Student: The target is the intracellular proteinase inhibitor BsuPI domain-containing protein from Halobacteria, possibly just one domain of it.

Target sequence: MDPSRGRRGADPLGEEYDPSVFSRGLDKLIPAAVARAVATVDVDTDRAVYGPGEPVTIRVTVENRLPLPIEVPIAEARVWGWAVDGLPEATDERTYEPTGGRTLELRAGESREYEHVWNGRVKRSGQRTTYEPLSRGDHEISAFLGTDPRKTASTTIRIR

Starting minibinder: MSSEEDELDVVFSVNDDGTLDITMSKEAYEARGRSPGTPVVKNKDGYTPHISSPEKARKMVEVLREAGVPLDRFRAIVREPV

This is the structural model for those sequences.
């Protein structure tokens, strides 16, 4: 027993948990299948309309709405990712890192936000690889959480 | 097609006072680690961590239902306090 663990003040609101203690202890009361089901992903962008080649800020949000911590099993090399028109991060190889199996730990009610500034260009393969501005019109920005099956979300941007 | 072997091994029960019990086998409880400060009741069906906050219990039910977690896999009959 750690002597410094002397009695803490009682929880005056009747709450059962000290979040700092749960963060350190990795509370696993929620089964993996339930954790996969309740974790959500969403995506948005800083604007709805852009000029050709104008940078796009992509925000991906992963949330645990349960009032208990969860550990979400990740079945892929990436915990999360994004794509343009169904093509994964074709223009930004620096953000891709292969990883082994792991879990994503989310505290009770935690909303975790990931942000990437994309230069608005897509990779074109041919004799040479080039990066071209996204064409005019509507395009889909999608995000995924690397569960099995994947959880996905999407939003639309327009290039004028 | 889904694998159900490891998905749900717990029973959620909403008590008459609006609190929530989470019943699981001893092995399942020990494998998941202990939540500090959560009271535990041992019974013939295993170990039952108790969520004493009715607000947390209602929130858990709401989130589980929205996520499509089948309640027929929980022996929990979720009854909201009146």
């Amino acid at each position: 027993m750690d002597p410094s663990r002397g009695r803490r003040g009682a929880d005056p609101l009747g709450e059962e948990y000290d979040p700092s203690v749960f963060s350190r202890g990795l509370d696993k009361l929620i089964p993996a299948a339930v954790a996969r089901a309740v974790a959500t992903v969403d995506v948005d962008t800083d604007r709805a309309v852009y000029g050709p080649g104008e940078p796009v800020t992509i925000r991906v949000t992963v949330e645990n709405r349960l009032p208990l911590p969860i550990e979400v099993p990740i079945a892929e090399a990436r915990v999360w990712g994004w794509a343009v028109d169904g093509l994964p991060e074709a223009t930004d190889e620096r953000t891709y890192e292969p990883t082994g199996g792991r879990t994503l730990e989310l505290r009770a009610g935690e909303s975790r936000e990931y942000e990437h500034v994309w230069n608005g260009r897509v990779k074109r393969s041919g004799q040479r690889t080039t990066y071209e501005p996204l064409s005019r019109g509507d395009h889909e920005i999608s995000a995924f959480l690397g569960t099995d099956p994947r959880k996905t979300a999407s939003t639309t941007i327009r290039i004028r | 097609m889904s694998s159900e072997e490891d998905e749900l091994d717990v029973v959620f029960s909403v008590n008459d006072d609006g609190t929530l019990d989470i019943t699981m086998s001893k092995e399942a409880y020990e494998a998941r680690g202990r939540s500090p400060g959560t009271p535990v009741v041992k019974n013939k069906d295993g170990y039952t961590p108790h969520i004493s906050s009715p607000e947390k219990a209602r929130k858990m039910v709401e989130v589980l239902r929205e996520a499509g977690v089948p309640l027929d896999r929980f022996r929990a009959i979720v009854r909201e306090p009146v």

Tutor: All the structures and outcomes here are predictions, with no measured affinities behind them.

Student: What does S35F do to the starting binder?

Tutor: It brings a large predicted gain and becomes the working design. Ser35, in a binder loop, hydrogen-bonds to the target's Asp27 and rests against its Leu29. Phe35 gives up that bond but packs against the target's Gly25, Leu26 and Leu29, so burying a broad nonpolar ring seems worth more here than the polar contact. The pose also shifts: the binder's Phe12 meets the target's Ile30, while the binder's Arg32 gains a hydrogen bond to the backbone of target Lys28 and leaves target Pro31.

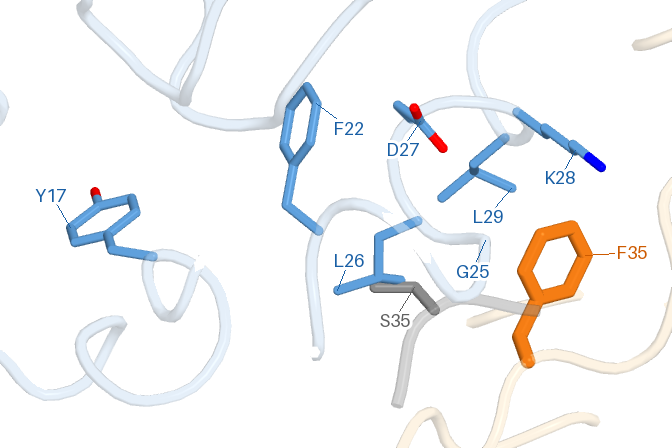
S35F near the target's Gly25, Leu26, Asp27 and Leu29, with the old side chain gray, the new one orange and target residues blue. Dashes in these pictures mark polar contacts in a single prediction; only those that persist from model to model count as bonds in the text.

Student: What about R73E on top of that?

Tutor: This is predicted to be harmless, but no help, so Arg73 stays. The position lies in the binder's third helix, where neither side chain has a lasting contact with the target. That is probably why even a reversal of charge goes unnoticed.

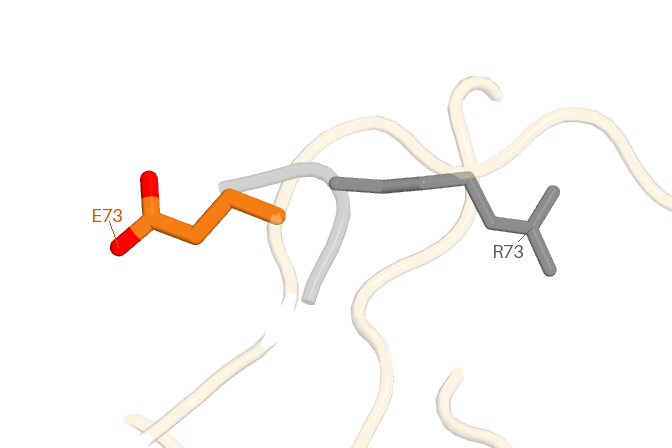
R73E, with no target residue close enough to be drawn.

Student: How does the double mutant R32Y/K59R fare?

Tutor: The calculation strongly disfavors it, and it is dropped. In the working design, Arg32 in the first helix lies against the target's Lys28 and hydrogen-bonds to its backbone. Lys59 in the second helix rests on the target's Pro67, close to the like charge of its Arg65. The mutant has no reliable placement, so its contacts can't be read. Tyrosine may not reproduce arginine's bonding, or a bulkier positive group may sit poorly beside Arg65, but neither substitution can be singled out.

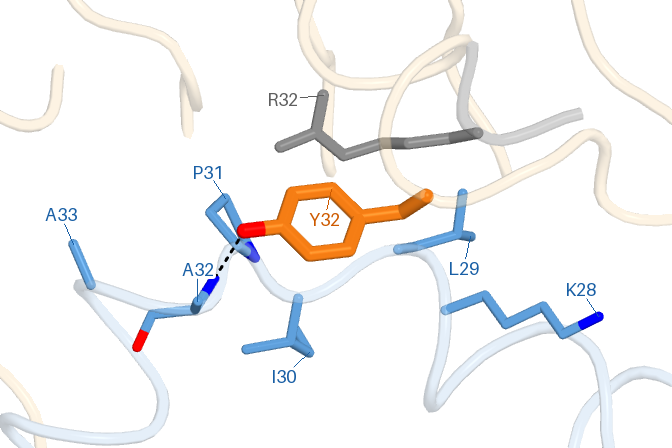
R32Y, one substitution of the pair, near the target's Lys28, Leu29 and Pro31.

Student: And D9E, which keeps the charge?

Tutor: The modelled interface deteriorates sharply, so Asp9 is retained. This loop residue only grazes the target's Pro31, and the longer glutamate makes no steady contact. The binder shifts, bringing its Phe35 against the target's Lys28. These small contact changes don't explain so large an effect.

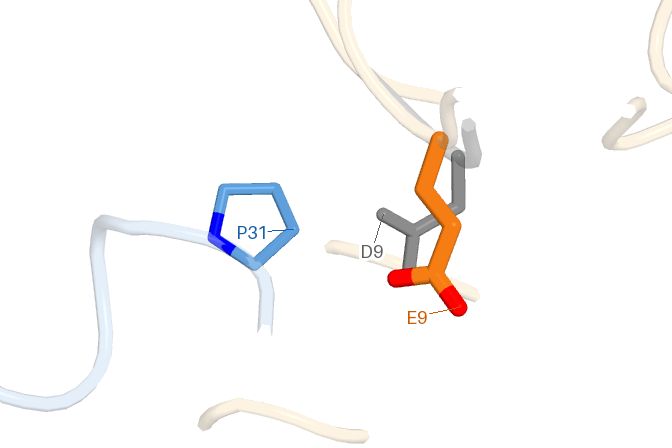
D9E beside the target's Pro31.

Student: What happens with L8I/V10S in the same loop?

Tutor: That is a predicted loss, and the pair is set aside. Leu8 brushes the target's Ala33 and Val34, and Ile8 packs more definitely on Val34. However, Val10 sits against the target's Pro31, which Ser10 hardly reaches. In the shifted pose, the binder's Arg32 meets Pro31 and its Phe35 meets the target's Lys28. Losing valine's nonpolar cover over the proline ring is a plausible cost, though the two substitutions aren't separated.

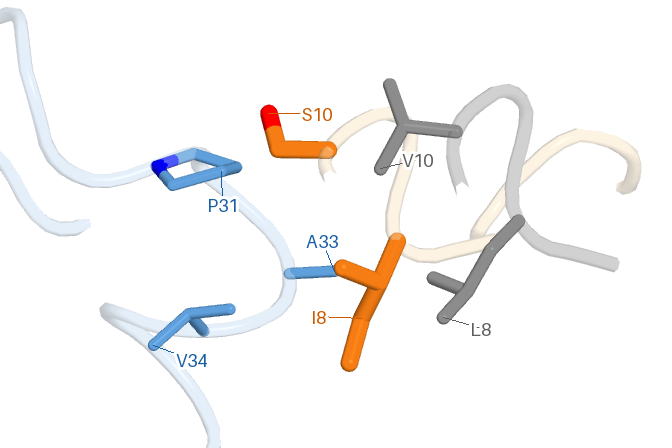
L8I/V10S with the target's Pro31, Ala33 and Val34.

Student: How is I22V judged?

Tutor: It is predicted to be very harmful and isn't kept. Ile22, on the binder's second strand, packs against the target's Leu29, and with valine the complex has no dependable pose. Valine is just one carbon smaller, which suggests a close fit, either against Leu29 or within the binder itself.

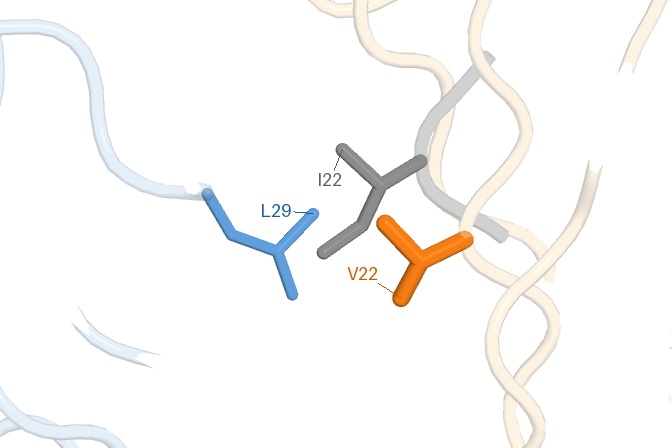
I22V next to the target's Leu29.

Student: Does E4Q change anything?

Tutor: The calculation is indifferent, and the working design stands. Glu4, in the loop near the binder's N-terminus, only skims the target's Arg36, and Gln4 has no steady contact. Opposite charges can attract, but this fleeting encounter seems to contribute little.

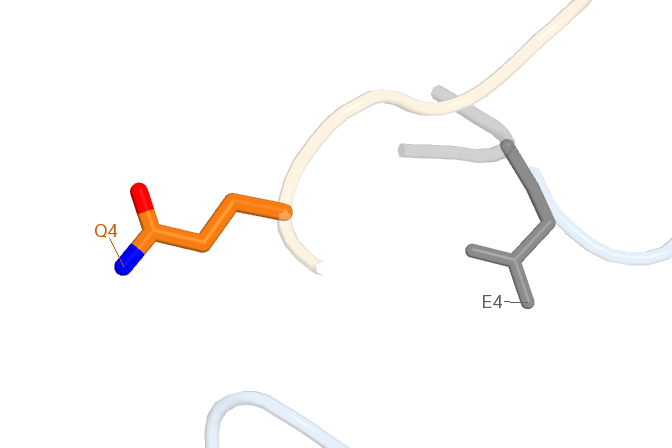
E4Q, with no target residue within drawing range.

Student: What of D9Q?

Tutor: It is disfavored by the calculation, so Asp9 stays again. Glutamine loses the light touch on the target's Pro31, the pose moves, and the binder's Leu64 comes away from the target's Leu66. Since glutamate keeps the charge and also fares poorly, charge alone can't be the reason. Both replacements are longer, so aspartate's short side chain may help to shape the loop.

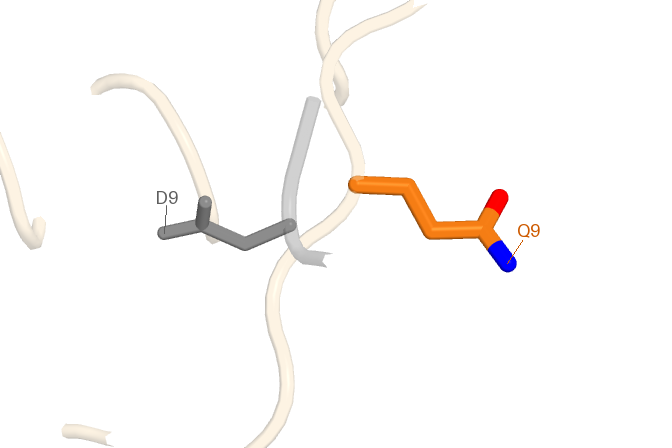
D9Q, with no target residue near enough to appear.

Student: What does G37F do?

Tutor: The modelled interface improves, and this mutant becomes the working design. Gly37, in a binder loop, has no side chain and no steady contact with the target. Phe37 reaches the target's Phe22, and as the pose adjusts, the binder's Phe35 also settles against the target's Lys28. The likely benefit is that an aromatic ring now covers nonpolar surface that glycine cannot reach.

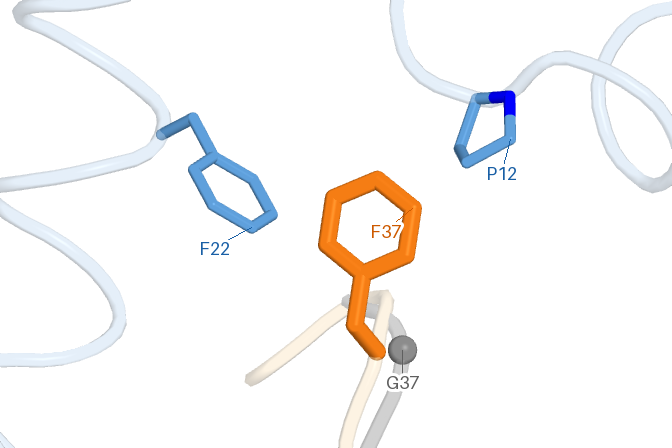
G37F with the target's Pro12 and Phe22.

Student: And L64V?

Tutor: A large predicted loss, so Leu64 remains. From the binder's second helix it packs on the target's Leu66, whereas the valine mutant can't be placed with confidence. Valine is shorter and branches next to the backbone, so it may both fall short of Leu66 and suit the helix less well.

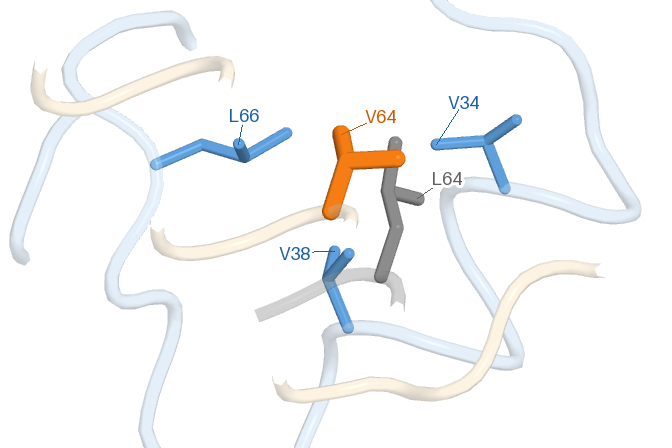
L64V near the target's Val34, Val38 and Leu66.

Student: What if position 35 changes again, with F35D?

Tutor: The modelled interface gets much worse, and Phe35 is kept. In the working design its ring lies against the target's Gly25, Lys28 and Leu29. Asp35 holds no steady contact, despite the positive lysine in that stretch, and the pose shifts. Serine and aspartate both trail phenylalanine, which suggests that this spot rewards nonpolar bulk over small polar groups.

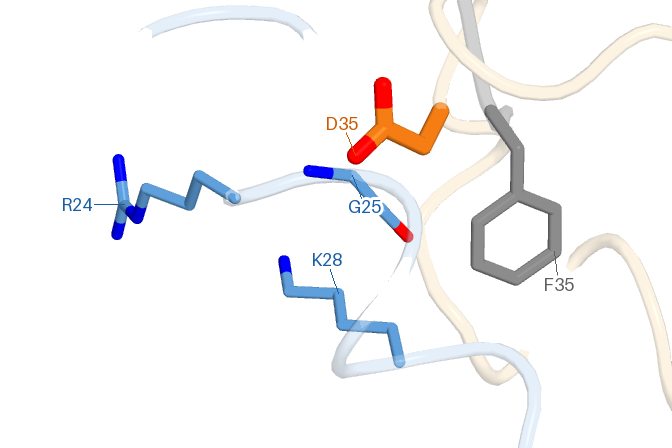
F35D with the target's Arg24, Gly25 and Lys28.

Student: How does L8P/R32E turn out?

Tutor: It is predicted to be severely harmful and is discarded. Beforehand, Leu8 packs on the target's Val34 and Arg32 hydrogen-bonds to the backbone of its Lys28. Afterwards, there is no trustworthy pose. Proline could distort the loop, and a glutamate side chain can't donate hydrogen bonds as arginine does. Both mutants that replace Arg32 fare badly, but each carries a second substitution, so the arginine's own importance is uncertain.

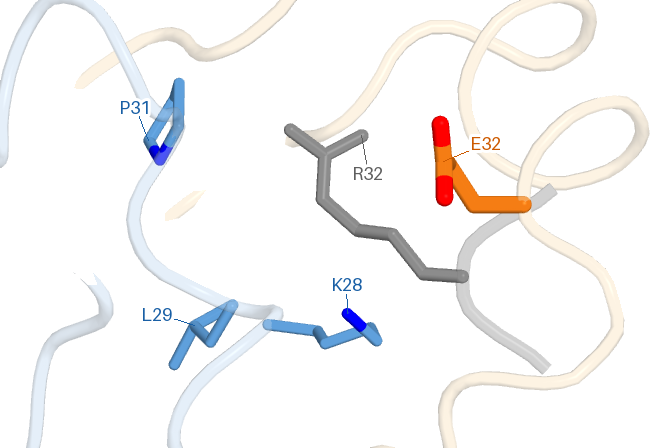
R32E, one substitution of the pair, near the target's Lys28, Leu29 and Pro31.

Student: What about Y29F/P49I?

Tutor: The pair is favored by the calculation, and both substitutions join the working design. The binder's position 29, in the first helix, has no steady target contact as tyrosine or phenylalanine. On the third strand, Pro49 packs against the target's Leu29, and Ile49 does too. The pose shifts, and the binder's Phe35 leaves the target's Lys28. Isoleucine may fit the leucine better and suit a strand better than proline, or losing tyrosine's hydroxyl may help the binder's own packing. The contacts don't settle which deserves the credit.

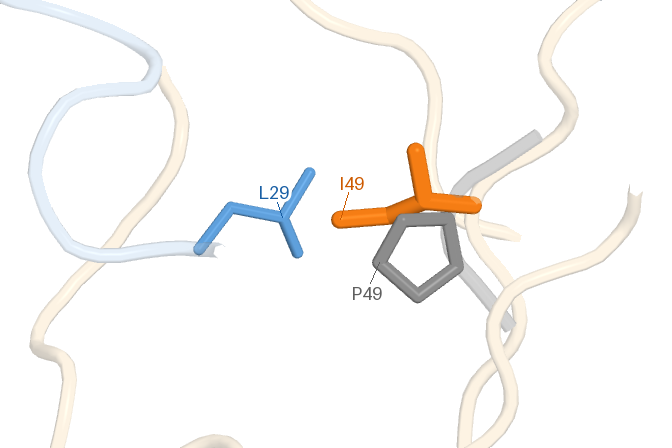
P49I, one substitution of the pair, beside the target's Leu29.

Student: How does L71V compare?

Tutor: The prediction is essentially unchanged, so Leu71 is left in place. Neither leucine nor valine at this loop position stays in touch with the target. The same swap is costly at the binder's Leu64, which does contact it, so the effect of trimming a side chain evidently depends on where it sits.

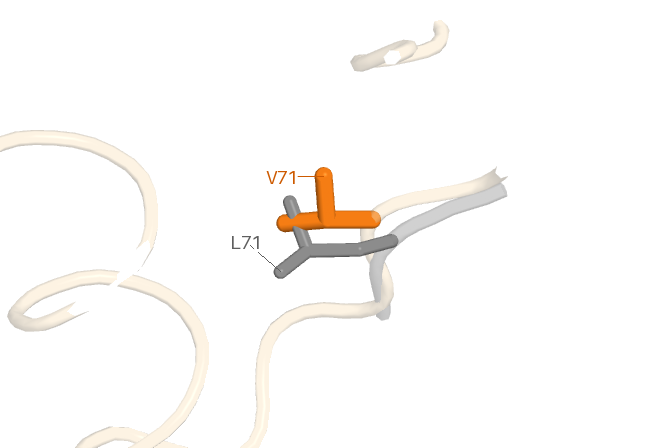
L71V, with no target residue close enough to show.

Student: And E7D?

Tutor: It comes out neutral in the calculation and isn't carried forward. Glu7 touches the target's Ala33 in the starting design, but in the working design this loop residue has no steady contact, and neither does Asp7. The pose moves, with no clear predicted gain or loss.

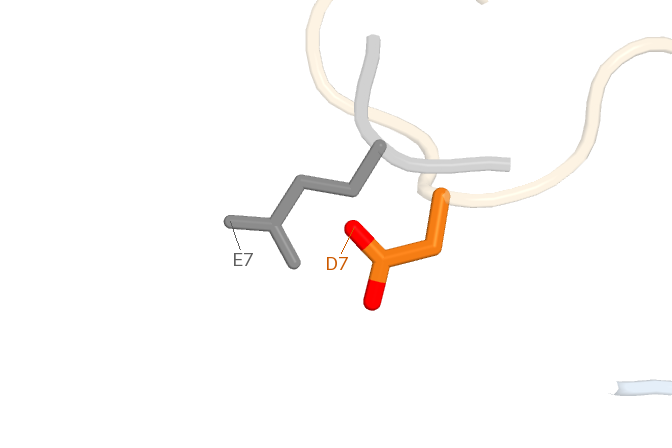
E7D, with no target residue in drawing range.

Student: What does V63E do?

Tutor: The modelled interface deteriorates badly, so Val63 stays. It projects from the second helix against the target's Val38, Arg65 and Leu66, and the glutamate mutant yields no credible pose. Glutamate could in principle pair with Arg65, but it would also put a charge between nonpolar side chains, and the cost of shedding its water there probably dominates.

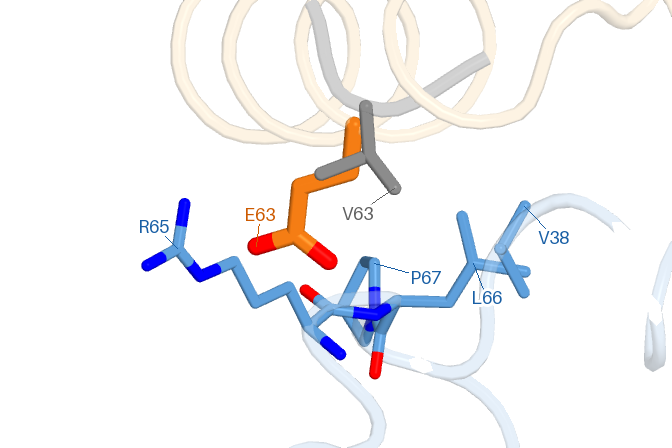
V63E with the target's Val38, Arg65, Leu66 and Pro67.

Student: What does R73E do in the present working design?

Tutor: Once again it is predicted to be harmless, without earning a place. Neither Arg73 nor Glu73 holds a contact with the target. The pose shifts and the binder's Ser53 meets the target's Gly14, but that brings no evident benefit.

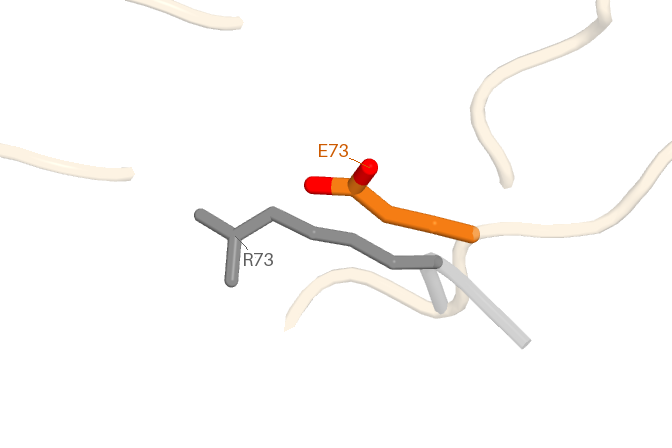
R73E in this background, with no target residue close enough to be drawn.

Student: Which design is best overall?

Tutor: The one carrying Y29F/S35F/G37F/P49I. The calculation favors it over the start by a wide margin, and its interface is modelled with confidence.

Final sequence: MSSEEDELDVVFSVNDDGTLDITMSKEAFEARGRFPFTPVVKNKDGYTIHISSPEKARKMVEVLREAGVPLDRFRAIVREPV

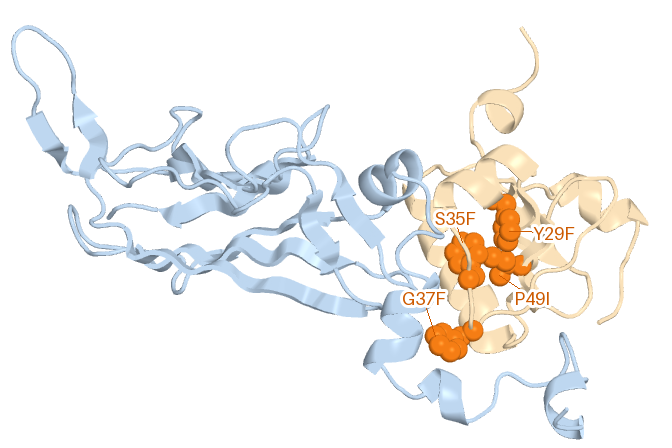
The whole final complex, with the target pale blue, the binder pale orange and the side chains that differ from the start as orange spheres.

Student: So what does this target want from a binder?

Tutor: The predictions favor mostly nonpolar side chains over a site with two parts. One centers on the target's Leu29, which is met by the binder's Ile22, Phe35 and Ile49. An aromatic ring at 35 gives the largest predicted gain, and isoleucine is preferred to valine at 22. A ring at 37 also helps, resting on the target's Val21 in the final model. The binder's Arg32 adds hydrogen bonds to the backbone of the target's Lys28 and Leu29.

The other part runs from the target's Val34, Ala37 and Val38 to its loop from Arg65 to Leu68. The binder's second helix covers much of it with Met60, Val63, Leu64 and Ala67, while Lys56 and Lys59 lie against the target's Pro67. Of these, only 63 and 64 are changed alone, and the predictions favor keeping valine and leucine there. Between the two parts, the binder's Leu8, Val10 and Phe12 cover the target's Ile30, Pro31 and Val34.

The calculation disfavors acidic side chains at binder positions 35 and 63, shortening Ile22 or Leu64, and lengthening Asp9. With less certainty, because the evidence comes from paired substitutions, it favors keeping Val10 and Arg32. The substitutions tried at 4, 7, 71 and 73, all marginal to the interface or outside it, make little predicted difference.